# Reading a nanobody interface on a Clostridium HTH protein

A tyrosine in a loop of the target, an HTH (helix-turn-helix) domain-containing protein from Clostridium, hydrogen-bonds to the backbone of the starting nanobody's CDR3. Nearby, a helix offers the other binding loops a mix of aromatic and charged side chains. None of these nanobodies has been made or assayed, and all structures and binding effects are predictions.

Target sequence: MALTFTKRKEEIYNFIVEYRDEYGFPPSVREIGDKVNIKSTSTVHQHLHSLERLGYIKIFKAVPRGIQVLERPKDK

Starting nanobody: QVQLVESGGGLVQAEGSLRLSCLVSGDYGEGYILGWYRQAPGKQREFVARIFSTGTTSYADSVRGRFTISKDNSKKTLYLQMGSLQPEDTAVYYCRLISSRSYWGQGTQVTVSS

Co-folded model of the target and the binder:
């Protein structure tokens, strides 16, 4: 199934990058939701998993703030 | 089909300046991020700069203050203005489009002589 890189996903990715650059670590899921005005934590998780499947982040399960921005090609 | 074509690379003296261009063709949707990456011989490709559809920018620490990323939406062109160039900036520079797929250009060589 095709995954779409929506304006919402761009907004979330932008916030993750800006937050990391400012504070030295990634934001929490709650902070992401607050920033982009998404109340549902499950909806934020859905966007994050989509970004992971698209290859733009890595999510580390059971790790607080467990989001890493991926900067290299996964596939050529 | 999306295509990215870099240009503007070449040989330049240390402390010199160079402007890279990347022409982006095709349809890639509303959400996207454009960026520049570089790869020196024997090293991994590394992030240099990115620009979001809103115009917000982000830079690697090694280039902050020396490089400026910009875009011209009417010309579908991404730019990298490189100043205060040093030999360690020598690399193949790639432009990248982040959308529903990740697209890469073929790269343009930048060589900075001491």
């Amino acid at each position: 199934m095709a995954l779409t890189f929506t304006k919402r996903k761009e907004e979330i990715y932008n916030f993750i990058v800006e937050y990391r650059d400012e504070y030295g670590f990634p934001p929490s899921v709650r902070e992401i939701g607050d920033k982009v005005n998404i109340k549902s934590t499950s909806t934020v998780h859905q966007h994050l998993h989509s970004l992971e499947r698209l290859g733009y982040i890595k999510i580390f399960k059971a790790v607080p703030r467990g989001i890493q921005v991926l900067e290299r090609p996964k596939d050529k | 089909q999306v295509q990215l074509v870099e240009s503007g690379g070449g040989l330049v003296q240390a402390e010199g300046s160079l402007r890279l261009s990347c022409l982006v063709s095709g349809d890639y949707g509303e959400g996207y991020i454009l960026g520049w990456y570089r790869q020196a011989p024997g090293k991994q490709r590394e992030f240099v700069a990115r620009i979001f559809s809103t115009g917000t920018t982000s830079y690697a620490d090694s280039v902050r203050g020396r490089f400026t990323i910009s875009k011209d939406n009417s010309k579908k062109t991404l730019y990298l203005q490189m100043g205060s160039l040093q030999p360690e900036d020598t690399a193949v520079y790639y432009c990248r489009l982040i959308s529903s797929r990740s697209y890469w250009g073929q790269g343009t060589q930048v060589t900075v002589s001491s």

Residues are numbered sequentially along each chain, not by an antibody scheme. Each mutant is compared with the working design, the best one up to that point.

## Arg50→His

Problem: The binder's Arg50, in CDR2, forms a salt bridge with target Glu71 and touches Val17, but lies near the like-charged Arg20. How does histidine fare?

Solution: The swap is predicted to be strongly deleterious, and the mutant cannot be placed reliably. Shorter and mostly uncharged, histidine probably gives up the salt bridge, which outweighs any relief from repulsion.

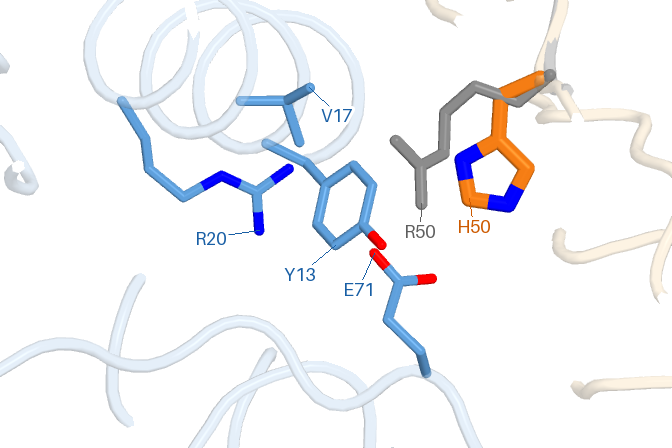
Arg50→His laid onto the earlier design's pose near Tyr13, Val17, Arg20 and Glu71, with the old side chain gray, the new one orange and target residues blue. Each close-up shows one of several predicted models, with close polar atoms joined by dashes; the discussion ignores those that don't recur across predictions.

## Ser102→Thr

Problem: In CDR3, Ser102 rests against target Tyr56 and hydrogen-bonds to it through the binder's backbone. What does threonine's extra methyl group do?

Solution: It is predicted to be neutral, so serine stays. The packing fades, but the backbone bond survives, which may be enough.

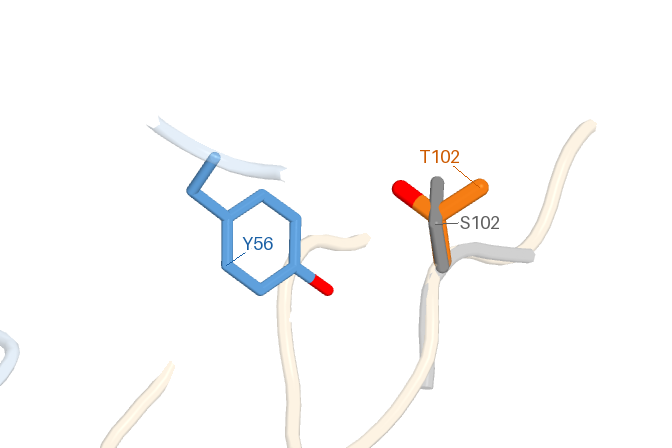
Ser102→Thr beside target Tyr56.

## Tyr32→Gly

Problem: Tyr32, in CDR1, bonds to target Glu10 through its backbone. What happens without its side chain?

Solution: The modelled interaction gets weaker, and the pose becomes uncertain. Glycine could make the same bond, so the ring may help hold the loop in shape.

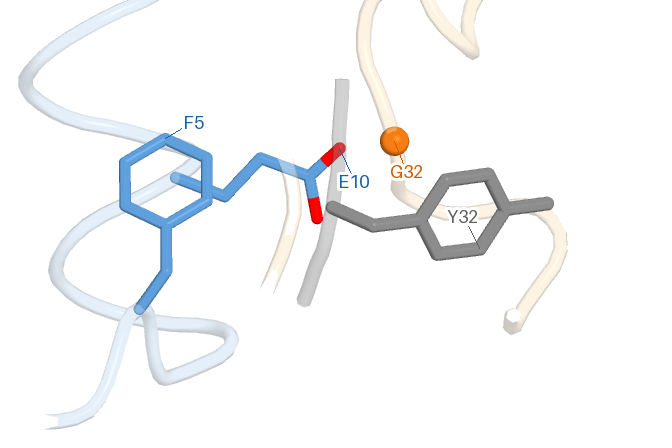
Tyr32→Gly with target Phe5 and Glu10.

## Ser102→Gly

Problem: How does glycine compare with the binder's Ser102, which lies against target Tyr56 and makes a backbone bond to it?

Solution: Glycine is predicted to impair binding severely, leaving no dependable pose. Since threonine is tolerated, added flexibility in CDR3 is a plausible cause.

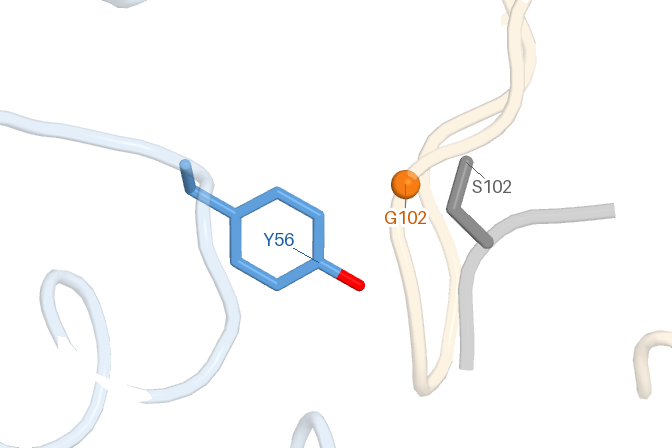
Ser102→Gly next to target Tyr56.

## Tyr32→Val and Ile33→Met

Problem: In CDR1, Tyr32 makes its backbone bond to target Glu10, while Ile33 nestles against Phe5 and Tyr13. What follows when both become different nonpolar residues?

Solution: The modelled interaction gets much weaker, with no settled pose. The loop may fit less well, but this mutant cannot separate the swaps.

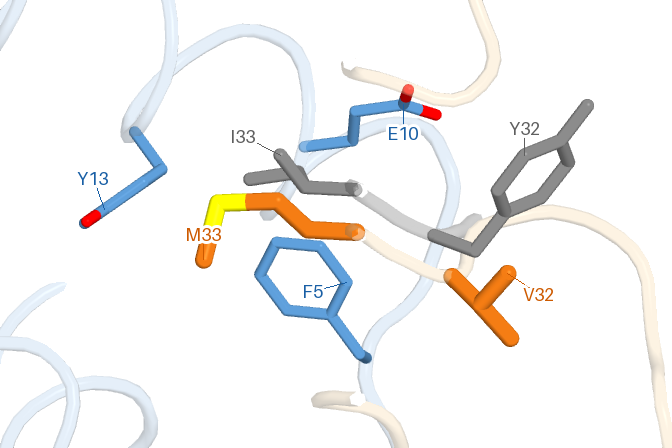
Tyr32→Val and Ile33→Met with target Phe5, Glu10 and Tyr13.

## Tyr32→Ser and Ser53→Pro

Problem: The binder's Tyr32 and Ser53 both make backbone bonds to target Glu10, and Ser53, in CDR2, also hydrogen-bonds to Lys7 and Glu10 by its side chain. What do serine and proline do here?

Solution: Together they are predicted to be highly deleterious, and the pose is unresolved. Proline has neither a hydroxyl nor a backbone NH to offer Glu10, though losing the tyrosine may also contribute.

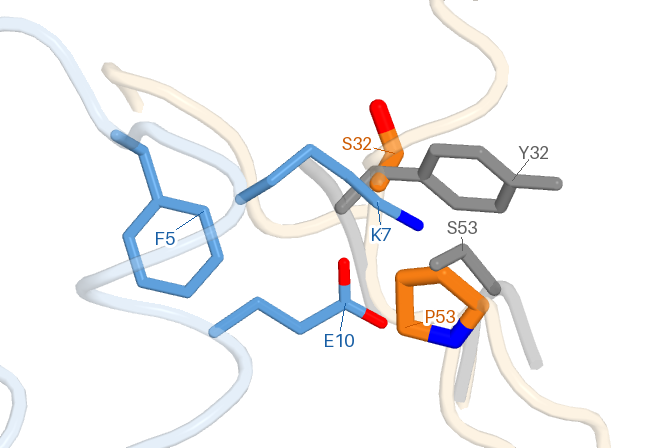
Tyr32→Ser and Ser53→Pro overlaid on the earlier design's pose, with target Phe5, Lys7 and Glu10.

## Arg96→Glu

Problem: Arg96, at the base of CDR3, only grazes target Tyr56, Leu70 and Glu71. What does reversing its charge do?

Solution: The reversal is predicted to impair binding greatly, and no trustworthy pose emerges. Such faint contacts hardly explain this. Arginine may support the loop or complement the negative charge of Glu71.

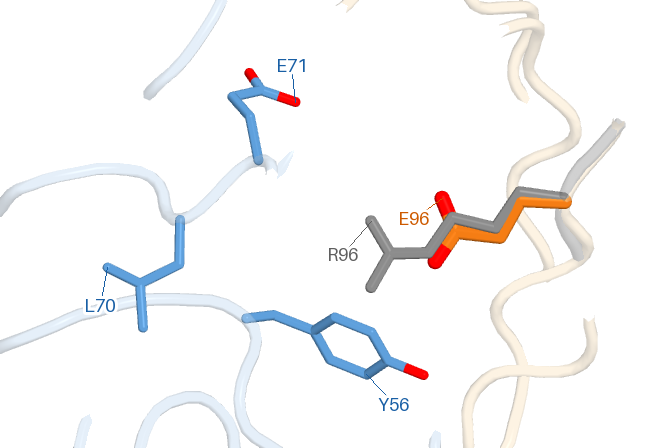
Arg96→Glu overlaid on the earlier design's pose, near target Tyr56, Leu70 and Glu71.

## Ile33→Met

Problem: The binder's Ile33 sits against the rings of target Phe5 and Tyr13. How does methionine fare on its own?

Solution: The modelled interaction gets far weaker and the placement is unreliable, so this swap could account for the earlier result with Tyr32→Val. The spot probably prefers a compact, branched side chain to a long, flexible one.

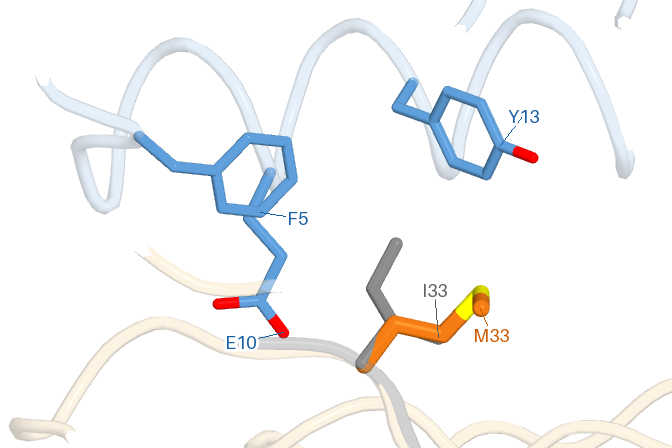
Ile33→Met set onto the earlier design's pose, with target Phe5, Glu10 and Tyr13.

## Phe52→Leu

Problem: Phe52, in CDR2, lies across Glu10, Tyr13 and Asn14 on the target helix. What is the effect of leucine?

Solution: Leucine is predicted to be strongly deleterious, with no convincing pose. Although hydrophobic, it probably cannot cover the helix as a broad, flat ring does.

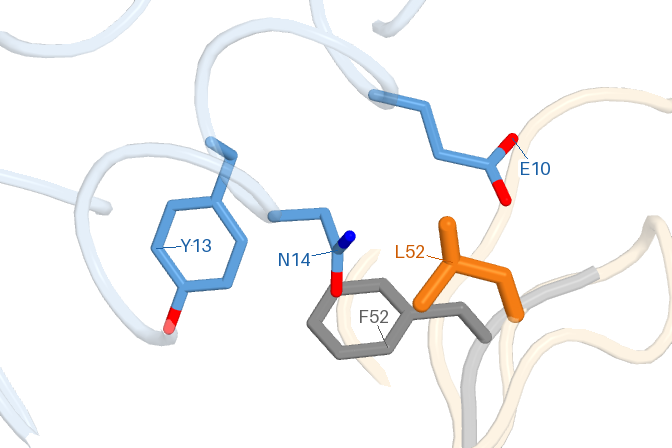
Phe52→Leu with target Glu10, Tyr13 and Asn14.

## Ile98→Met

Problem: Ile98, in CDR3, contacts target Phe5 and Tyr56. How does methionine fare here?

Solution: The modelled interaction gets much stronger, and this mutant becomes the working design. Met98 keeps target Tyr56 and trades Phe5 for Tyr13. Elsewhere, the binder's Ile33 gains contact with Glu10, while Ser102 loses its hold on Tyr56. Methionine's reach probably lets it span the tyrosines, so a swap that is costly at position 33 suits this spot.

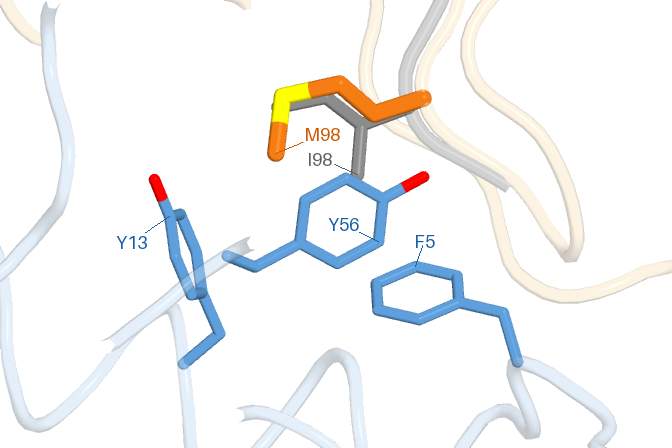
Ile98→Met among target Phe5, Tyr13 and Tyr56.

## Thr56→Lys

Problem: The binder's Thr56, in CDR2, just brushes target Asn14 and Glu18. What does lysine change?

Solution: Lysine is predicted to improve binding and joins the working design. It forms a salt bridge with Glu18, apparently supplying the length and charge that threonine lacks.

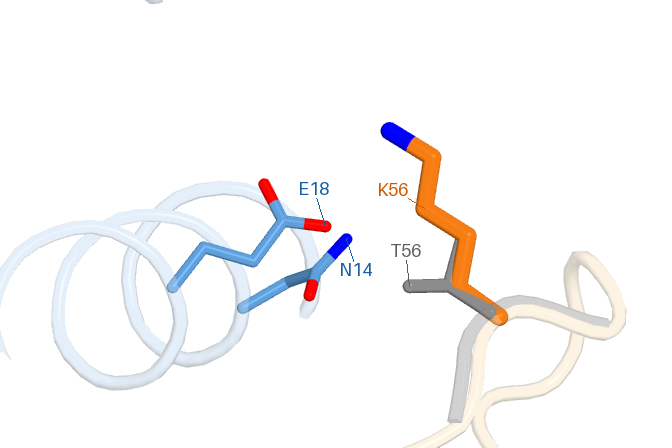
Thr56→Lys near target Asn14 and Glu18.

## Ser100→Tyr

Problem: Ser100, in CDR3, hydrogen-bonds to the target backbone at Leu3 and Phe5. How does a hydroxyl on a large ring compare?

Solution: The swap is predicted to be very deleterious. Tyr100 loses those bonds and only skims target Leu3, Phe5 and Leu54. The ring probably carries its hydroxyl too far out to meet the backbone.

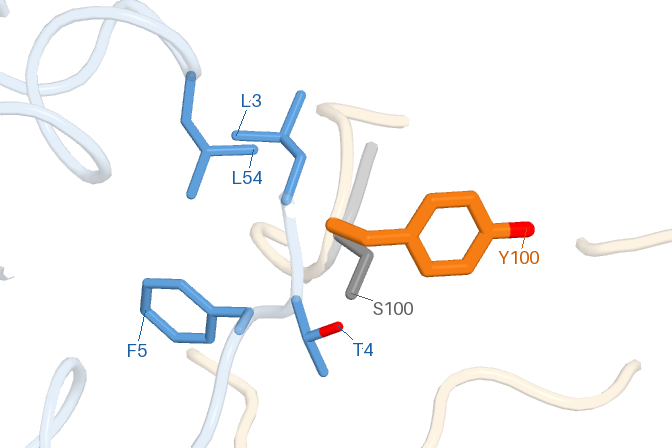
Ser100→Tyr with target Leu3, Thr4, Phe5 and Leu54.

## Ile33→Thr and Phe52→Asn

Problem: The binder's Ile33 now touches target Phe5, Glu10 and Tyr13, while Phe52 covers Glu10, Tyr13 and Asn14. What happens when both turn polar?

Solution: The pair is predicted to impair binding badly, and the pose is in doubt. Lost nonpolar surface around Tyr13 is a likely cause, though each swap's share is unknown.

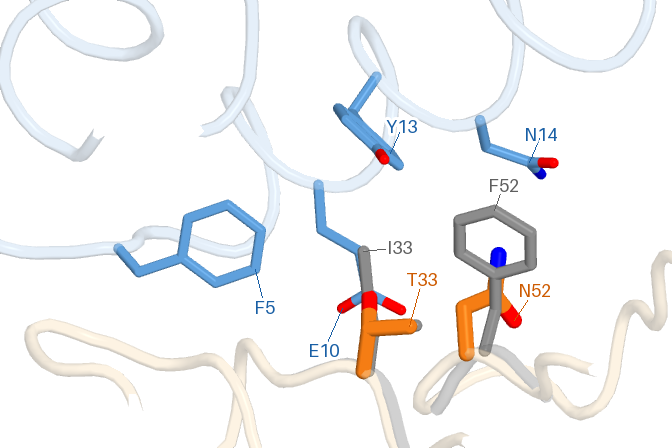
Ile33→Thr and Phe52→Asn laid onto the earlier design's pose, with target Phe5, Glu10, Tyr13 and Asn14.

## Arg50→Asn and Ser100→Pro

Problem: The binder's Arg50 pairs with target Glu71 near Arg20, and Ser100 bonds to the backbone of Leu3 and Phe5. How do asparagine and proline fare?

Solution: The modelled interaction gets far weaker, without a credible pose. Asparagine lacks the charge and proline the hydroxyl, so either could be responsible.

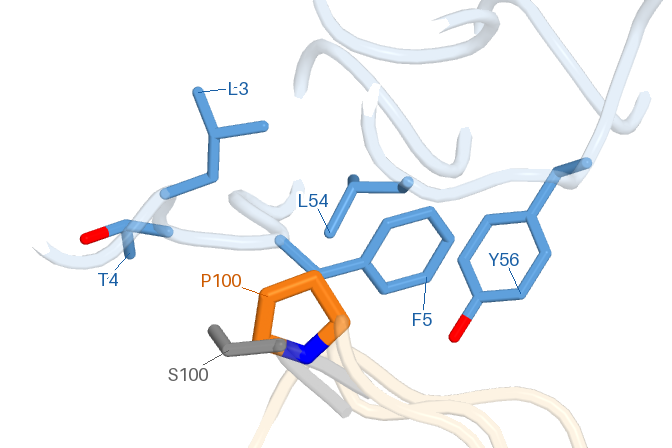
Ser100→Pro overlaid on the earlier design's pose, with target Leu3, Thr4, Phe5, Leu54 and Tyr56.

## Arg96→Tyr

Problem: The binder's Arg96 now has only glancing contact with target Tyr56. What does an aromatic residue do in its place?

Solution: It is predicted to be strongly deleterious. Tyr96 makes no lasting target contact. The binder's Phe47 loses Glu71 and Arg101 loses its backbone bond to Tyr56, although Tyr37 gains a bond to Glu71's backbone and Ser102 one to Tyr56. Together with the glutamate result, this suggests that arginine helps organize the interface indirectly.

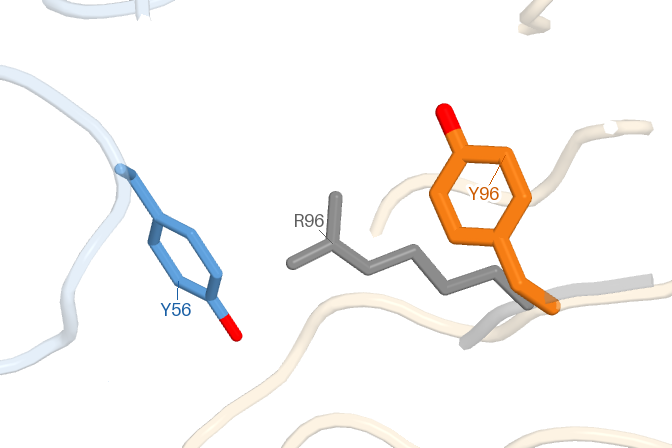
Arg96→Tyr near target Tyr56.

## Lys56→Asn and Ser99→Met

Problem: The binder's Lys56 forms a salt bridge with target Glu18, and Ser99, in CDR3, makes a backbone bond to target Tyr56. What is the combined effect of these swaps?

Solution: They are predicted to impair binding greatly. Asn56 keeps only a hydrogen bond to Glu18, Met99 retains the backbone bond and adds contact with Phe5, and the binder's Glu30 leaves Lys7. The lost charge pair or methionine's bulk may be the cause.

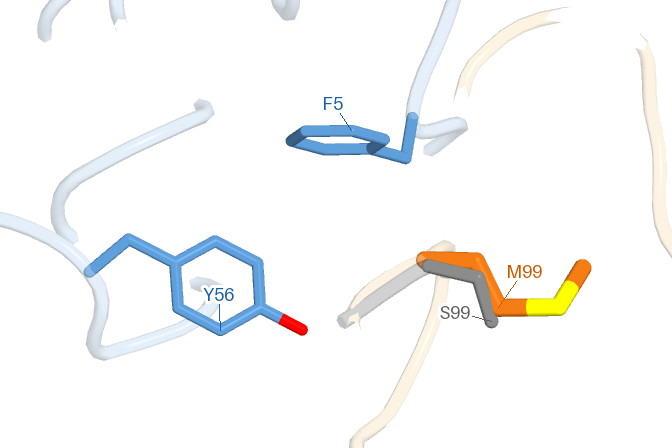
Ser99→Met with target Phe5 and Tyr56.

## Gly31→Ala and Ser58→Asn

Problem: Gly31, in CDR1, lightly touches target Phe5, Thr6, Lys7 and Glu10, while Ser58, in CDR2, hydrogen-bonds to Asp21. What comes of enlarging both a little?

Solution: The pair is predicted to be beneficial and is carried forward. Ala31 settles against Phe5, Thr6 and Lys7, and Asn58 reaches Val17 while still bonding to Asp21. The binder's Arg50 gains contact with Tyr13, and Ile33 loses Glu10. Both swaps may fill small gaps, but neither can be credited alone.

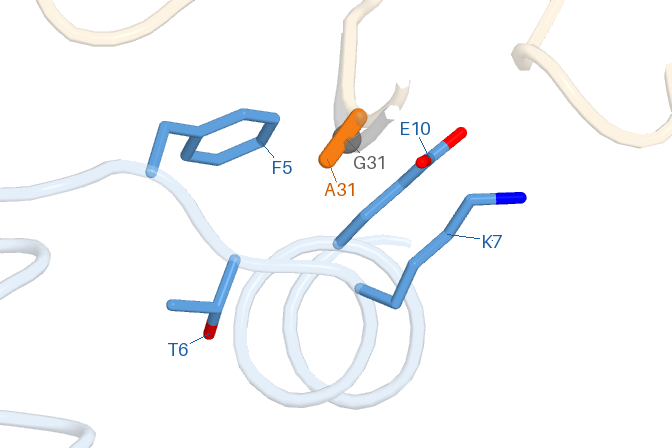
Gly31→Ala with target Phe5, Thr6, Lys7 and Glu10.

## Ile33→Val

Problem: The binder's Ile33 leans on target Phe5 and Tyr13. What happens with one carbon fewer?

Solution: Valine is predicted to be neutral, and isoleucine stays. Val33 keeps Phe5, but both it and the binder's Arg50 lose Tyr13. Unlike methionine, valine preserves the compact branching, which may explain the tolerance.

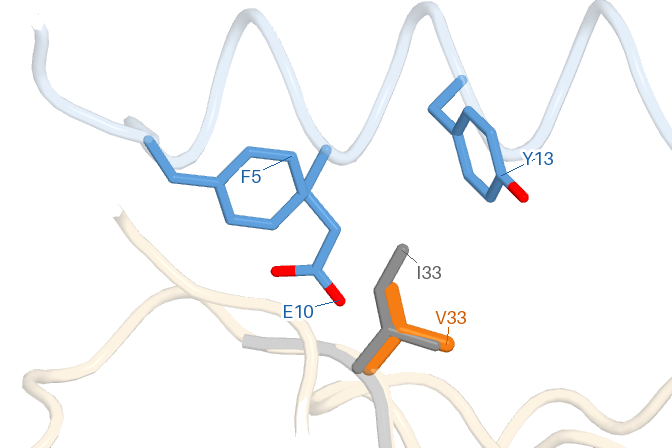
Ile33→Val with target Phe5, Glu10 and Tyr13.

## Ser102→Asp

Problem: The binder's Ser102 now scarcely meets target Tyr56. What does aspartate do?

Solution: The modelled interaction is about the same, so the working design stands. Asp102 lies against Tyr56, the binder's Ile33 regains Glu10, and Tyr37 bonds to Glu71. These added contacts bring no evident advantage, perhaps because burying a charge has a cost.

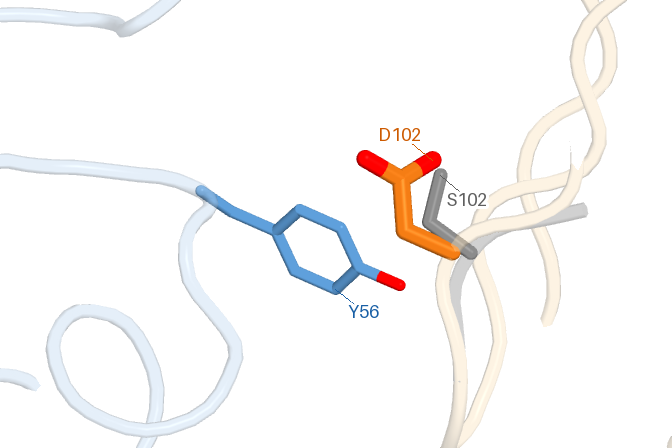
Ser102→Asp beside target Tyr56.

## What this target wants from a binder

The best design carries Gly31→Ala, Thr56→Lys, Ser58→Asn and Ile98→Met. It is predicted to bind far better than the starting nanobody, with a confidently modelled interface.

Final nanobody: QVQLVESGGGLVQAEGSLRLSCLVSGDYGEAYILGWYRQAPGKQREFVARIFSTGKTNYADSVRGRFTISKDNSKKTLYLQMGSLQPEDTAVYYCRLMSSRSYWGQGTQVTVSS

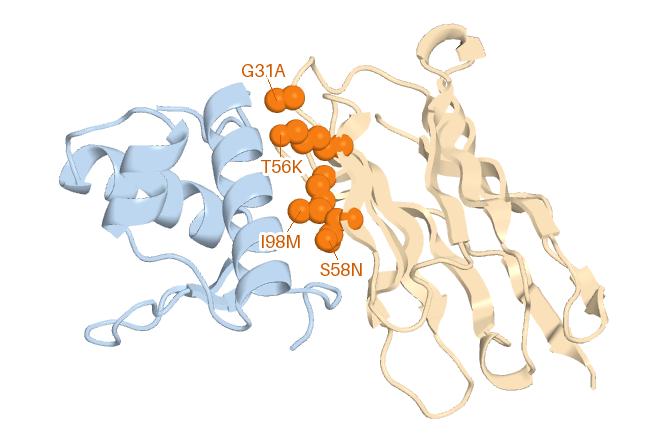
The whole final complex, with the target pale blue, the binder pale orange and the side chains that differ from the start as orange spheres.

The predictions favor well-fitted nonpolar side chains around target Phe5, Tyr13 and Tyr56. On the binder, that means methionine at 98, an aromatic ring at 52, and isoleucine or valine at 33.

Around this core, they favor Arg50 for target Glu71, and a small hydroxyl at 100 for the target's backbone. The binder's Tyr32 and Ser53 bond to Glu10, while the backbones of Ser99 and Arg101 hold target Tyr56. Ala31 and Asn58 are favored as a pair. So is lysine at binder position 56 on its own, although its salt bridge to Glu18 is not among the final model's steady contacts. Framework residues Gln44, Phe47 and Trp104 meet the target from Glu71 to Pro73, but their importance is untested.

The predictions argue against glycine at binder positions 32 and 102, methionine at 33, leucine at 52 and a bulky ring at 100. They also favor keeping both Arg50 and Arg96, even though the latter hardly touches the target.